# Sequence changes in a 69-residue minibinder against a DUF4189 domain-containing protein from Roseovarius

Target sequence: MRQNFSKPLFFIGIMASLFTTANHAAACQYGQCWNAVAVGPNWAAGYVTDRATAPEAYDRAKRSCGESCDVVEVFDGGCGSLATSREGTAYFGLGSARRIAAKDAMNRCGILNKSCVTRITTCSR

Starting binder sequence: GLELEFRKEGNVTVVRVRDSKGRRYYVRVYRTKRGWLVINMMSSKSPKPSNEVFKEFLNHPEVKRRALA

Backbone model:
């Protein structure tokens, strides 16, 4: 029990480690699982799943992608997918399953673009 | 056709869309270095536009001029 403690200085404390563990365990126990996909220059992409809140999902996905990733799609449950084109555009799709979300993204991308690929597809547990 | 309402917020154009059946959608169009991202603000609890509505949106002259240009 002894260490740097929680005097918000992150010096330490002992019970401090309990806080972090508890937060992770409760992230989406009651059916609201927030997910996010972020994208930035050169199609850098990042994602996160199953966060307790939409702002947390937003922030974590953006950090996963990098500081210059300023396009973030946040969604509650299900699956989200990102498709990109050689013409330089990107589209998000959503669905109840990986294949459905990916197909949605590819269909949206294919309306104006000839060469689309899926970059990320991710789902809540 | 579609009824469209545009709002610019920095590098994002937000378009409120109403289709011929009166359904409403929100579309965000971001400008990037090489192109745009089109993001539909759909949650898992909101309907997404049909492929036909989304195609009409992307091909709409006002969308091309004001959001995709």
């Amino acid at each position: 029990m002894r260490q740097n403690f929680s005097k918000p200085l992150f010096f330490i404390g002992i019970m401090a480690s309990l806080f972090t563990t508890a937060n992770h365990a409760a992230a989406c126990q009651y059916g609201q699982c927030w997910n996010a996909v972020a994208v930035g220059p050169n199609w850098a992409a990042g994602y996160v799943t199953d966060r307790a809140t939409a702002p947390e999902a937003y922030d974590r996905a953006k950090r996963s992608c990098g500081e210059s990733c300023d396009v973030v799609e946040v969604f509650d449950g299900g699956c989200g997918s990102l498709a990109t084109s050689r013409e330089g555009t990107a589209y998000f799709g959503l669905g109840s399953a990986r294949r459905i979300a990916a197909k949605d993204a590819m269909n949206r991308c294919g309306i104006l673009n000839k060469s689309c690929v899926t970059r990320i597809t991710t789902c809540s547990r | 056709g579609l009824e469209l309402e545009f709002r610019k917020e920095g590098n994002v154009t937000v378009v409120r869309v109403r289709d011929s059946k009166g359904r409403r959608y929100y579309v965000r169009v971001y400008r990037t270095k090489r192109g745009w991202l089109v993001i539909n603000m759909m949650s898992s609890k909101s309907p997404k536009p049909s492929n036909e509505v989304f195609k009409e949106f992307l091909n709409h002259p006002e969308v091309k001029r004001r959001a995709l240009a």

Every complex described here is a computed model, and each verdict on binding was judged from such models, not measured at the bench.

## Pro49Ile

The Pro49Ile variant showed reduced predicted binding to the target. Binder Pro49 sits in the loop just ahead of helix 1, where it made only a glancing contact with target Arg108. Ile49 gained a hydrogen bond from its own backbone to Arg108, so the contacts alone do not explain the loss. One possibility is that the loop benefited from proline's rigidity. The starting design remained the current lead.

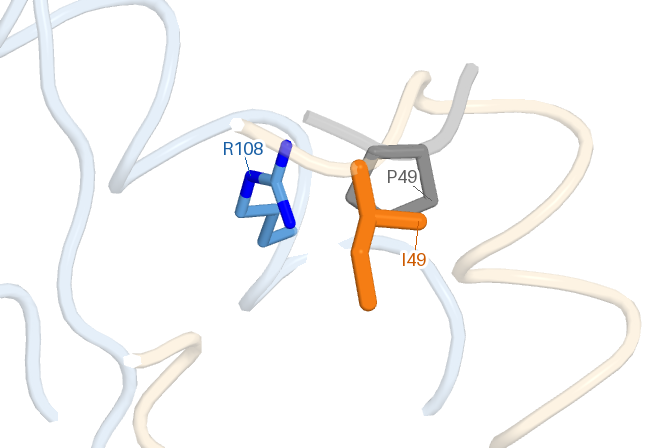
Close-up of Pro49Ile with target Arg108, showing the old side chain in gray, the new one in orange and the target residue in blue. The close-ups each come from a single predicted structure, whose polar contacts are dashed; a bond that most other predictions lack is treated as absent in the text.

## Ser44Asn/Asn51Ile

When Ser44Asn/Asn51Ile was put into the binder, predicted affinity for the target rose. Ser44, in a loop, had only brushed target Asp76, and Asn44 made no lasting contact. Asn51, on helix 1, had lightly touched target Asn107 and Ile111; Ile51 packed against both and against Arg108. Binder Lys48 lost its packing on target Asp104. The likeliest reason for the gain is the greasier side chain at 51, although the two swaps were not tested apart. This double variant became the current lead.

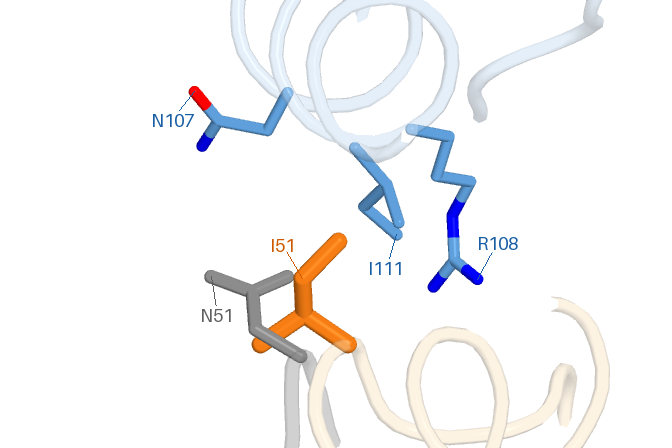
Close-up of Asn51Ile with target Asn107, Arg108 and Ile111.

## Phe54Leu/Leu58Ala

The short version for Phe54Leu/Leu58Ala: likely much worse binding. In the current lead, both residues lay on the target-facing side of helix 1. Phe54 packed on target Tyr91, Arg108 and Ile111, and Leu58 on Ile111 and Leu112. With both side chains trimmed, the model no longer settled on a trustworthy placement, so no new contacts can be read from it. The loss of hydrophobic surface probably mattered, but the share owed to each swap is unknown. The current lead was kept.

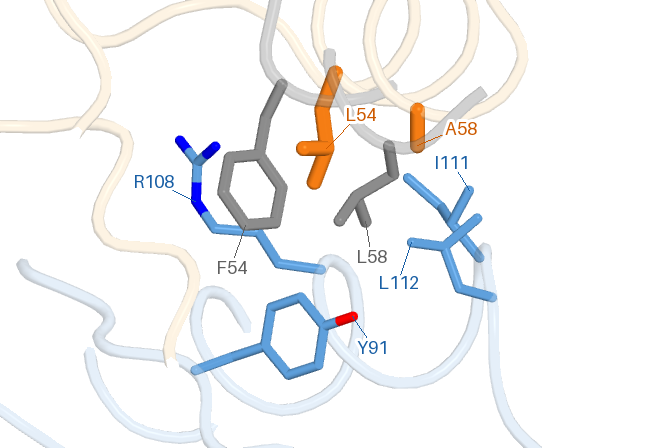
Close-up of Phe54Leu and Leu58Ala with target Tyr91, Arg108, Ile111 and Leu112.

## Ile51Met/Leu58Val

The Ile51Met/Leu58Val variant showed reduced predicted binding to the target. Met51 packed on the same target residues as Ile51 had: Asn107, Arg108 and Ile111. Val58, shorter than leucine, kept Leu112 but lost Ile111. On the strands, binder Thr32, Arg34 and Trp36 gained packing on target Asp70, Pro41 and Val71 respectively, while Tyr30 left Val71 and Val38 left Ala90. The smaller side chain at 58 may have contributed, but the pair does not settle it. The current lead did not change.

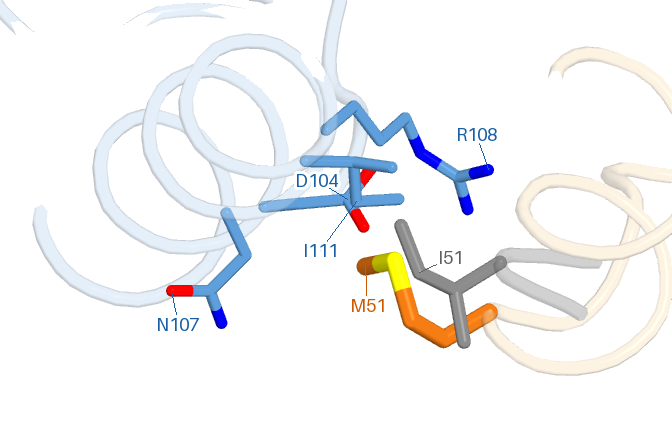
Close-up of Ile51Met with target Asp104, Asn107, Arg108 and Ile111.

## Asn40His

When Asn40His was put into the binder, predicted affinity for the target held about steady. Asn40, on strand 4, had used its side chain to hydrogen-bond the backbone of target Val72. His40 instead hydrogen-bonded Glu73 and packed on Glu73 and Phe92. The whole pose shifted: binder Arg28 formed a salt bridge with Glu73, Tyr30 a hydrogen bond to Glu73, and Thr32 one to Asp70. In exchange, Tyr30 lost Val71, Trp36 lost Trp43 and Ile51 lost Ile111. These gains and losses may have offset one another. Asn40 stayed in the current lead.

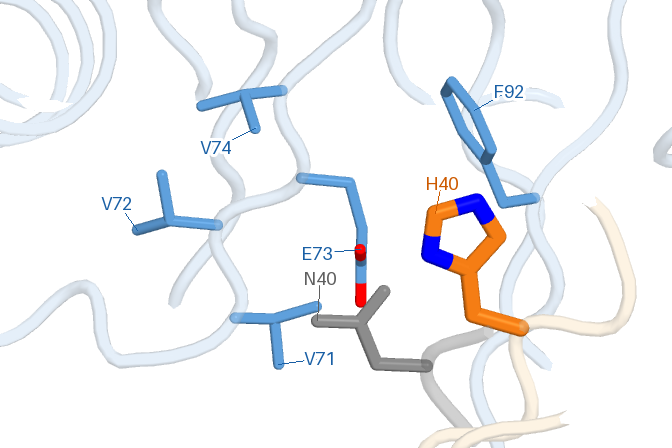
Close-up of Asn40His with target Val71, Val72, Glu73, Val74 and Phe92.

## Leu37Lys/Phe54Tyr

The short version for Leu37Lys/Phe54Tyr: likely much worse binding. Leu37, on strand 4, had paired backbone to backbone with target Gly88 and Ala90; Lys37 kept only the Ala90 pairing. Tyr54 still packed on target Tyr91, Arg108 and Ile111, just as Phe54 had. Elsewhere, binder Met42 gained packing on Arg108 and Ile51 lost Ile111. The missing backbone bond may be part of the cost, but the tyrosine hydroxyl could also have hurt, and the pair cannot separate them. The current lead carried on without either swap.

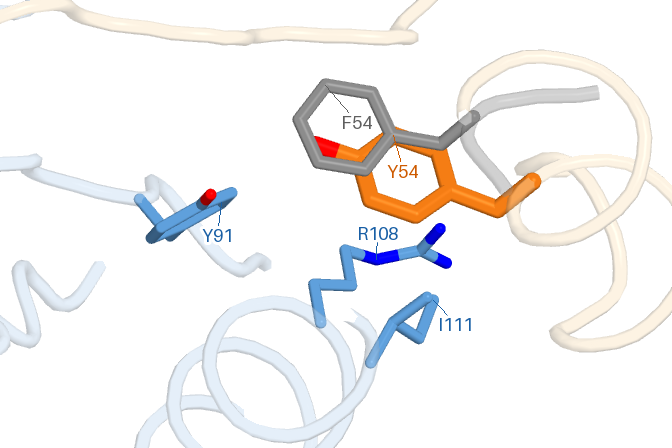
Close-up of Phe54Tyr, from the variant with Leu37Lys, with target Tyr91, Arg108 and Ile111.

## Ser20Gly/Ile51Asn

The Ser20Gly/Ile51Asn variant showed reduced predicted binding to the target. Position 20 lies in a loop that had no lasting target contact before or after the swap. At position 51, asparagine returned in place of isoleucine, and firm packing on target Asn107, Arg108 and Ile111 shrank to a light touch on Asn107 and Ile111. Lys48 regained its packing on Asp104. Polar asparagine probably suits this patch less well than isoleucine, though an indirect effect of Gly20 on the loop cannot be excluded. Ile51 stayed in the current lead.

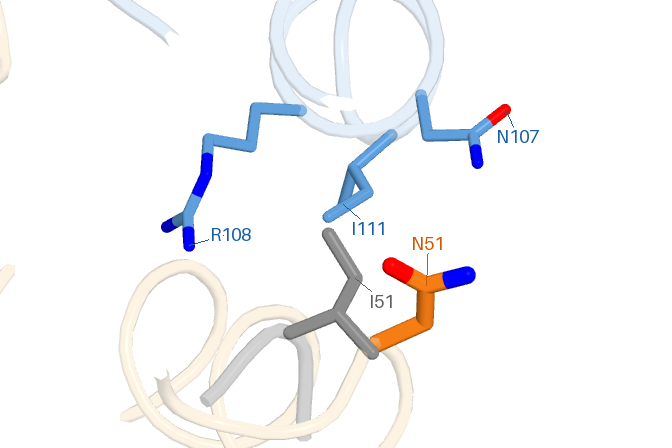
Close-up of Ile51Asn with target Asn107, Arg108 and Ile111.

## Ile39Arg/Phe54Tyr

When Ile39Arg/Phe54Tyr was put into the binder, predicted affinity for the target fell sharply. Ile39, on strand 4, had paired its backbone with target Ala90 and packed on Tyr91. Arg39 lost both contacts and only grazed Val72 and Glu73. Tyr54 held Arg108 and Ile111 but not Tyr91. The pose shifted, costing Trp36 its packing on target Trp43 and Gly88, and Leu37 its backbone bond to Gly88; Arg34 gained packing on Gly88. A large charged side chain was probably a poor replacement for isoleucine here, though Tyr54 may share the blame. The current lead stood.

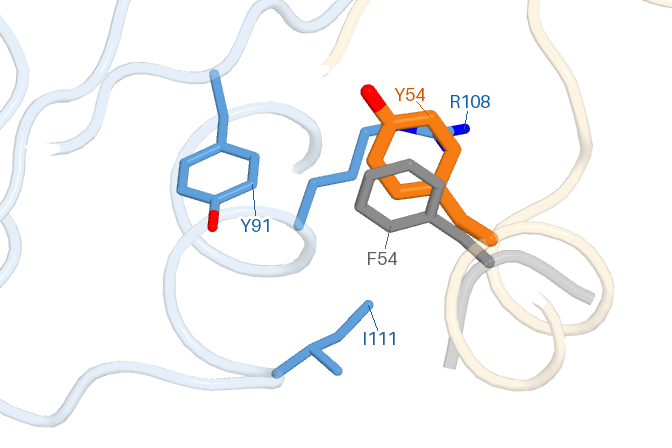
Close-up of Phe54Tyr, from the variant with Ile39Arg, with target Tyr91, Arg108 and Ile111.

## Trp36Gln/Ile51Tyr

The short version for Trp36Gln/Ile51Tyr: likely much worse binding. In the current lead, Trp36 on strand 4 packed on target Pro41, Trp43 and Gly88, while Ile51 on helix 1 covered Asn107, Arg108 and Ile111. The new model gave no dependable position for either replacement. Glutamine lacks tryptophan's broad aromatic surface, which may explain part of the loss, but the bulkier, more polar Tyr51 is an equally open suspect. Neither swap was carried forward.

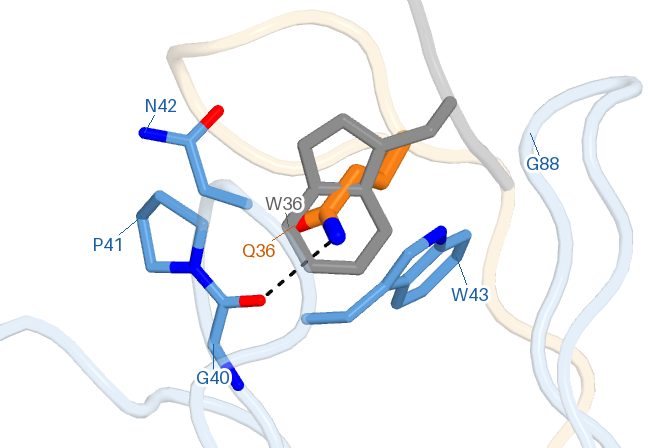
Close-up of Trp36Gln with target Gly40, Pro41, Asn42, Trp43 and Gly88.

## Trp36Lys

The Trp36Lys variant showed reduced predicted binding to the target. Lys36 kept the packing on target Gly88 but gave up Pro41 and Trp43. Nearby, binder Tyr30 gained a hydrogen bond to Glu73, and Thr32 both hydrogen-bonded and packed on Asp70. Tyr30 lost Val71, however, and Ile51 lost Ile111. The likely reason is that lysine surrendered the aromatic packing without forming a charge pair of its own. Trp36 remained in the current lead.

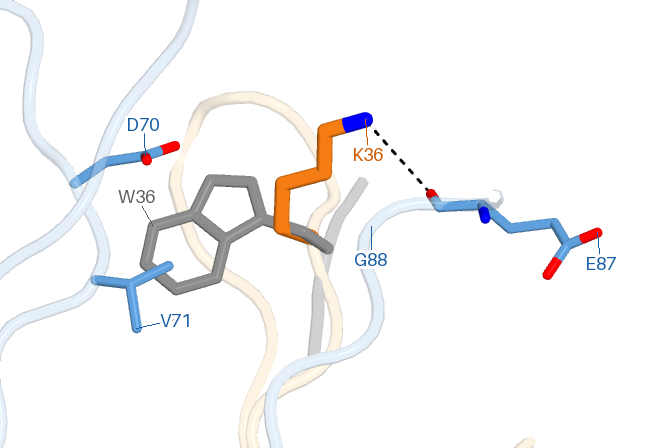
Close-up of Trp36Lys with target Asp70, Val71, Glu87 and Gly88, the old binder laid onto the new pose.

## Leu37Glu/Phe54Tyr

When Leu37Glu/Phe54Tyr was put into the binder, predicted affinity for the target fell. Glu37 preserved the backbone pairing with target Gly88 and Ala90 and added packing on Thr89. Tyr54 matched Phe54's contacts with Tyr91, Arg108 and Ile111. Binder Tyr30 gained a hydrogen bond to Glu73, Thr32 packed on Asp70 and Arg34 on Pro41, while Tyr30 lost Val71 and Ile51 lost Ile111. These contacts do not clearly account for the drop; the added polarity at 54 is one possible cause. The current lead was unchanged.

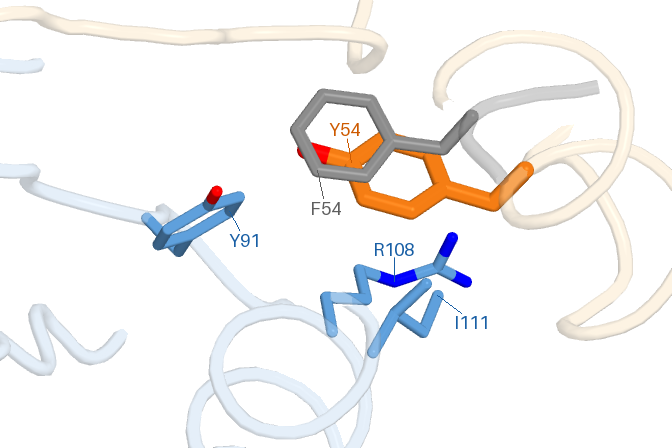
Close-up of Phe54Tyr, from the variant with Leu37Glu, with target Tyr91, Arg108 and Ile111.

## Ile51Val/Phe54Leu

The short version for Ile51Val/Phe54Leu: likely much worse binding. Val51 packed only on target Arg108, losing the Asn107 and Ile111 contacts of Ile51. Leu54 kept Arg108 and Ile111 but lost Tyr91. Binder Thr32 gained packing on Asp70, and Trp36 on Val71 and Thr84, while Tyr30 lost Val71 and Val38 lost Ala90. Two smaller side chains on the same helix probably left too little surface against the target, with the individual shares unresolved. The current lead kept Ile51 and Phe54.

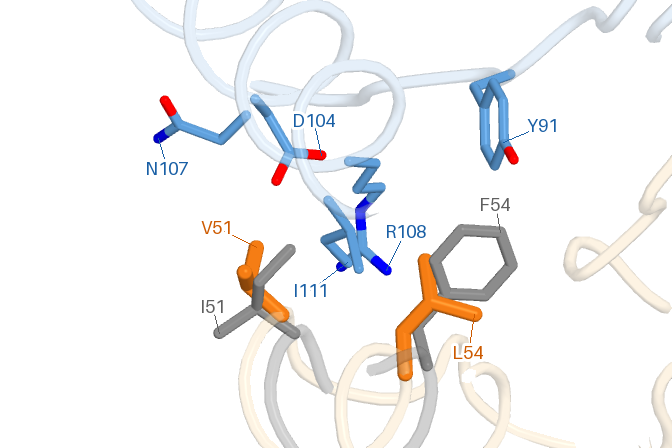
Close-up of Ile51Val and Phe54Leu with target Tyr91, Asp104, Asn107, Arg108 and Ile111.

## Asn40Ala

The Asn40Ala variant showed improved predicted binding to the target. The side-chain hydrogen bond from Asn40 to the backbone of target Val72 disappeared, and Ala40 packed on Glu73 and Phe92 instead. Binder Arg28 formed a salt bridge with Glu73, and Tyr30 hydrogen-bonded both Glu73 and the backbone of Val72. Ile51 lost Ile111. A small nonpolar residue probably suits the spot beside Phe92, and here the swap stood alone. Asn40Ala joined the current lead.

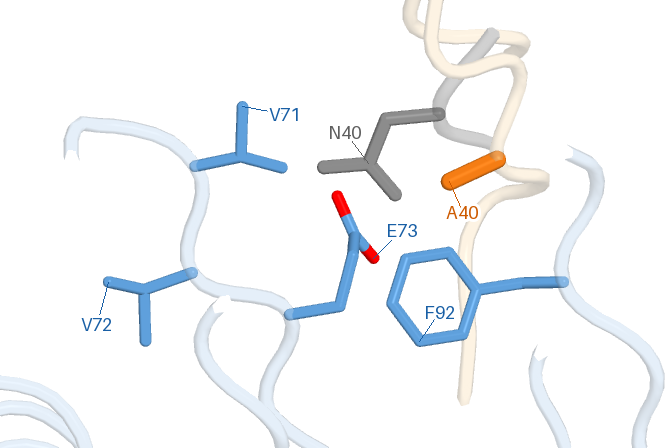
Close-up of Asn40Ala with target Val71, Val72, Glu73 and Phe92.

## Tyr30Gln

When Tyr30Gln was put into the binder, predicted affinity for the target held about steady. Tyr30, on strand 3, had packed on target Val71 and Glu73 and hydrogen-bonded Glu73 and the backbone of Val72. Gln30 kept the packing on Val71 and hydrogen-bonded the backbone of Asp70. Glutamine can still form hydrogen bonds, which may have softened the loss of the aromatic ring. The current lead retained Tyr30.

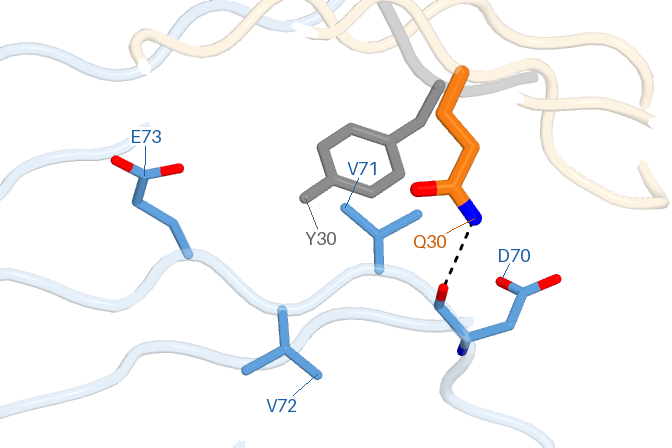
Close-up of Tyr30Gln with target Asp70, Val71, Val72 and Glu73.

## Ile39Val/Lys48Ser

The short version for Ile39Val/Lys48Ser: likely little change. Val39 reproduced every contact of Ile39: backbone pairing with target Ala90 and Phe92, and packing on Tyr91. Lys48, in a loop, had formed a salt bridge with Asp104 and hydrogen-bonded the backbone of Leu94, but its positive charge also sat near Arg108. Ser48 merely skimmed Leu94 and Arg108. Relief from that like charge may have offset the lost salt bridge. Both original residues stayed in the current lead.

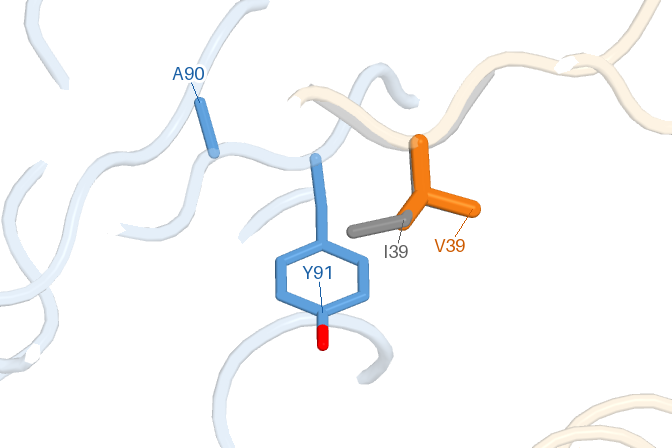
Close-up of Ile39Val with target Ala90 and Tyr91.

## Trp36Arg/Ile51Leu

The Trp36Arg/Ile51Leu variant showed improved predicted binding to the target. Trp36 had packed on target Trp43 and Gly88. Arg36 formed a salt bridge with Asp70, hydrogen-bonded the backbones of Gly40 and Gly88, and packed on Val71 and Gly88, despite lying near the like charge of Arg119. Leu51 kept Ile51's packing on Asn107 and Arg108. Thr32 and Arg34 gained contacts with Asp70, while Tyr30 lost several, including Val71. The new charge pair probably helped, though the swaps were not separated. This variant became the current lead.

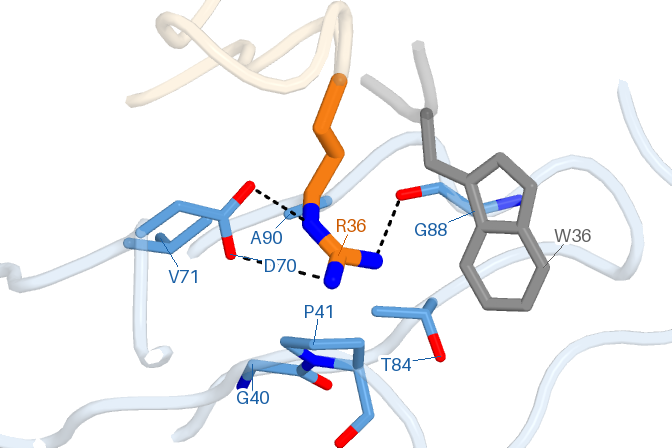
Close-up of Trp36Arg with target Gly40, Pro41, Asp70, Val71, Thr84, Gly88 and Ala90.

## Final design

The last lead was the best design overall, with predicted binding far better than the starting design's. It carries Trp36Arg, Asn40Ala, Ser44Asn and Asn51Leu.

Final binder sequence: GLELEFRKEGNVTVVRVRDSKGRRYYVRVYRTKRGRLVIAMMSNKSPKPSLEVFKEFLNHPEVKRRALA

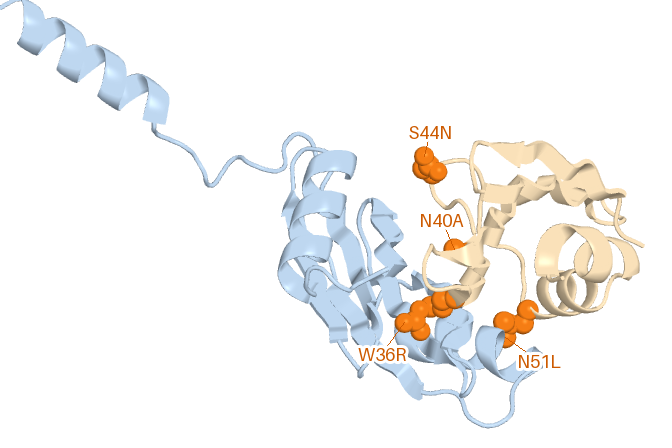
The whole final complex, with the target in pale blue, the binder in pale orange and the side chains that differ from the start as orange spheres.

## What this target favors in a binder

The predictions favor a nonpolar helix 1 against target Tyr91, Asn107, Arg108, Ile111 and Leu112. Position 51 did well with isoleucine or leucine, and asparagine looked weaker. Phenylalanine is the safest choice at 54: leucine and tyrosine appeared there only in losing pairs, so their own effects remain uncertain. Leucine at 58 is favored with similar caution.

On strand 4, position 40 favors small, nonpolar alanine. Position 39 appears to want a branched nonpolar residue, since valine kept isoleucine's contacts, whereas arginine came with a sharp loss. At 37, preserving the backbone pairing seems sensible, but neither charged replacement was tested alone. Position 36 shows that positive charge is not enough: lysine did worse than tryptophan, while arginine, paired with Leu51, reached Asp70 and came out ahead.

Around the edge, Arg28, Tyr30, Thr32 and Arg34 offer polar or charged partners to Glu73, Asp70 and the backbone of Ser68. Position 30 tolerated glutamine, and Lys48 may be replaceable. Proline is preferred over isoleucine at 49. Overall, the predictions advise against thinning the helix's nonpolar face or placing charge at 39, and they favor positive side chains where these can meet Asp70 or Glu73.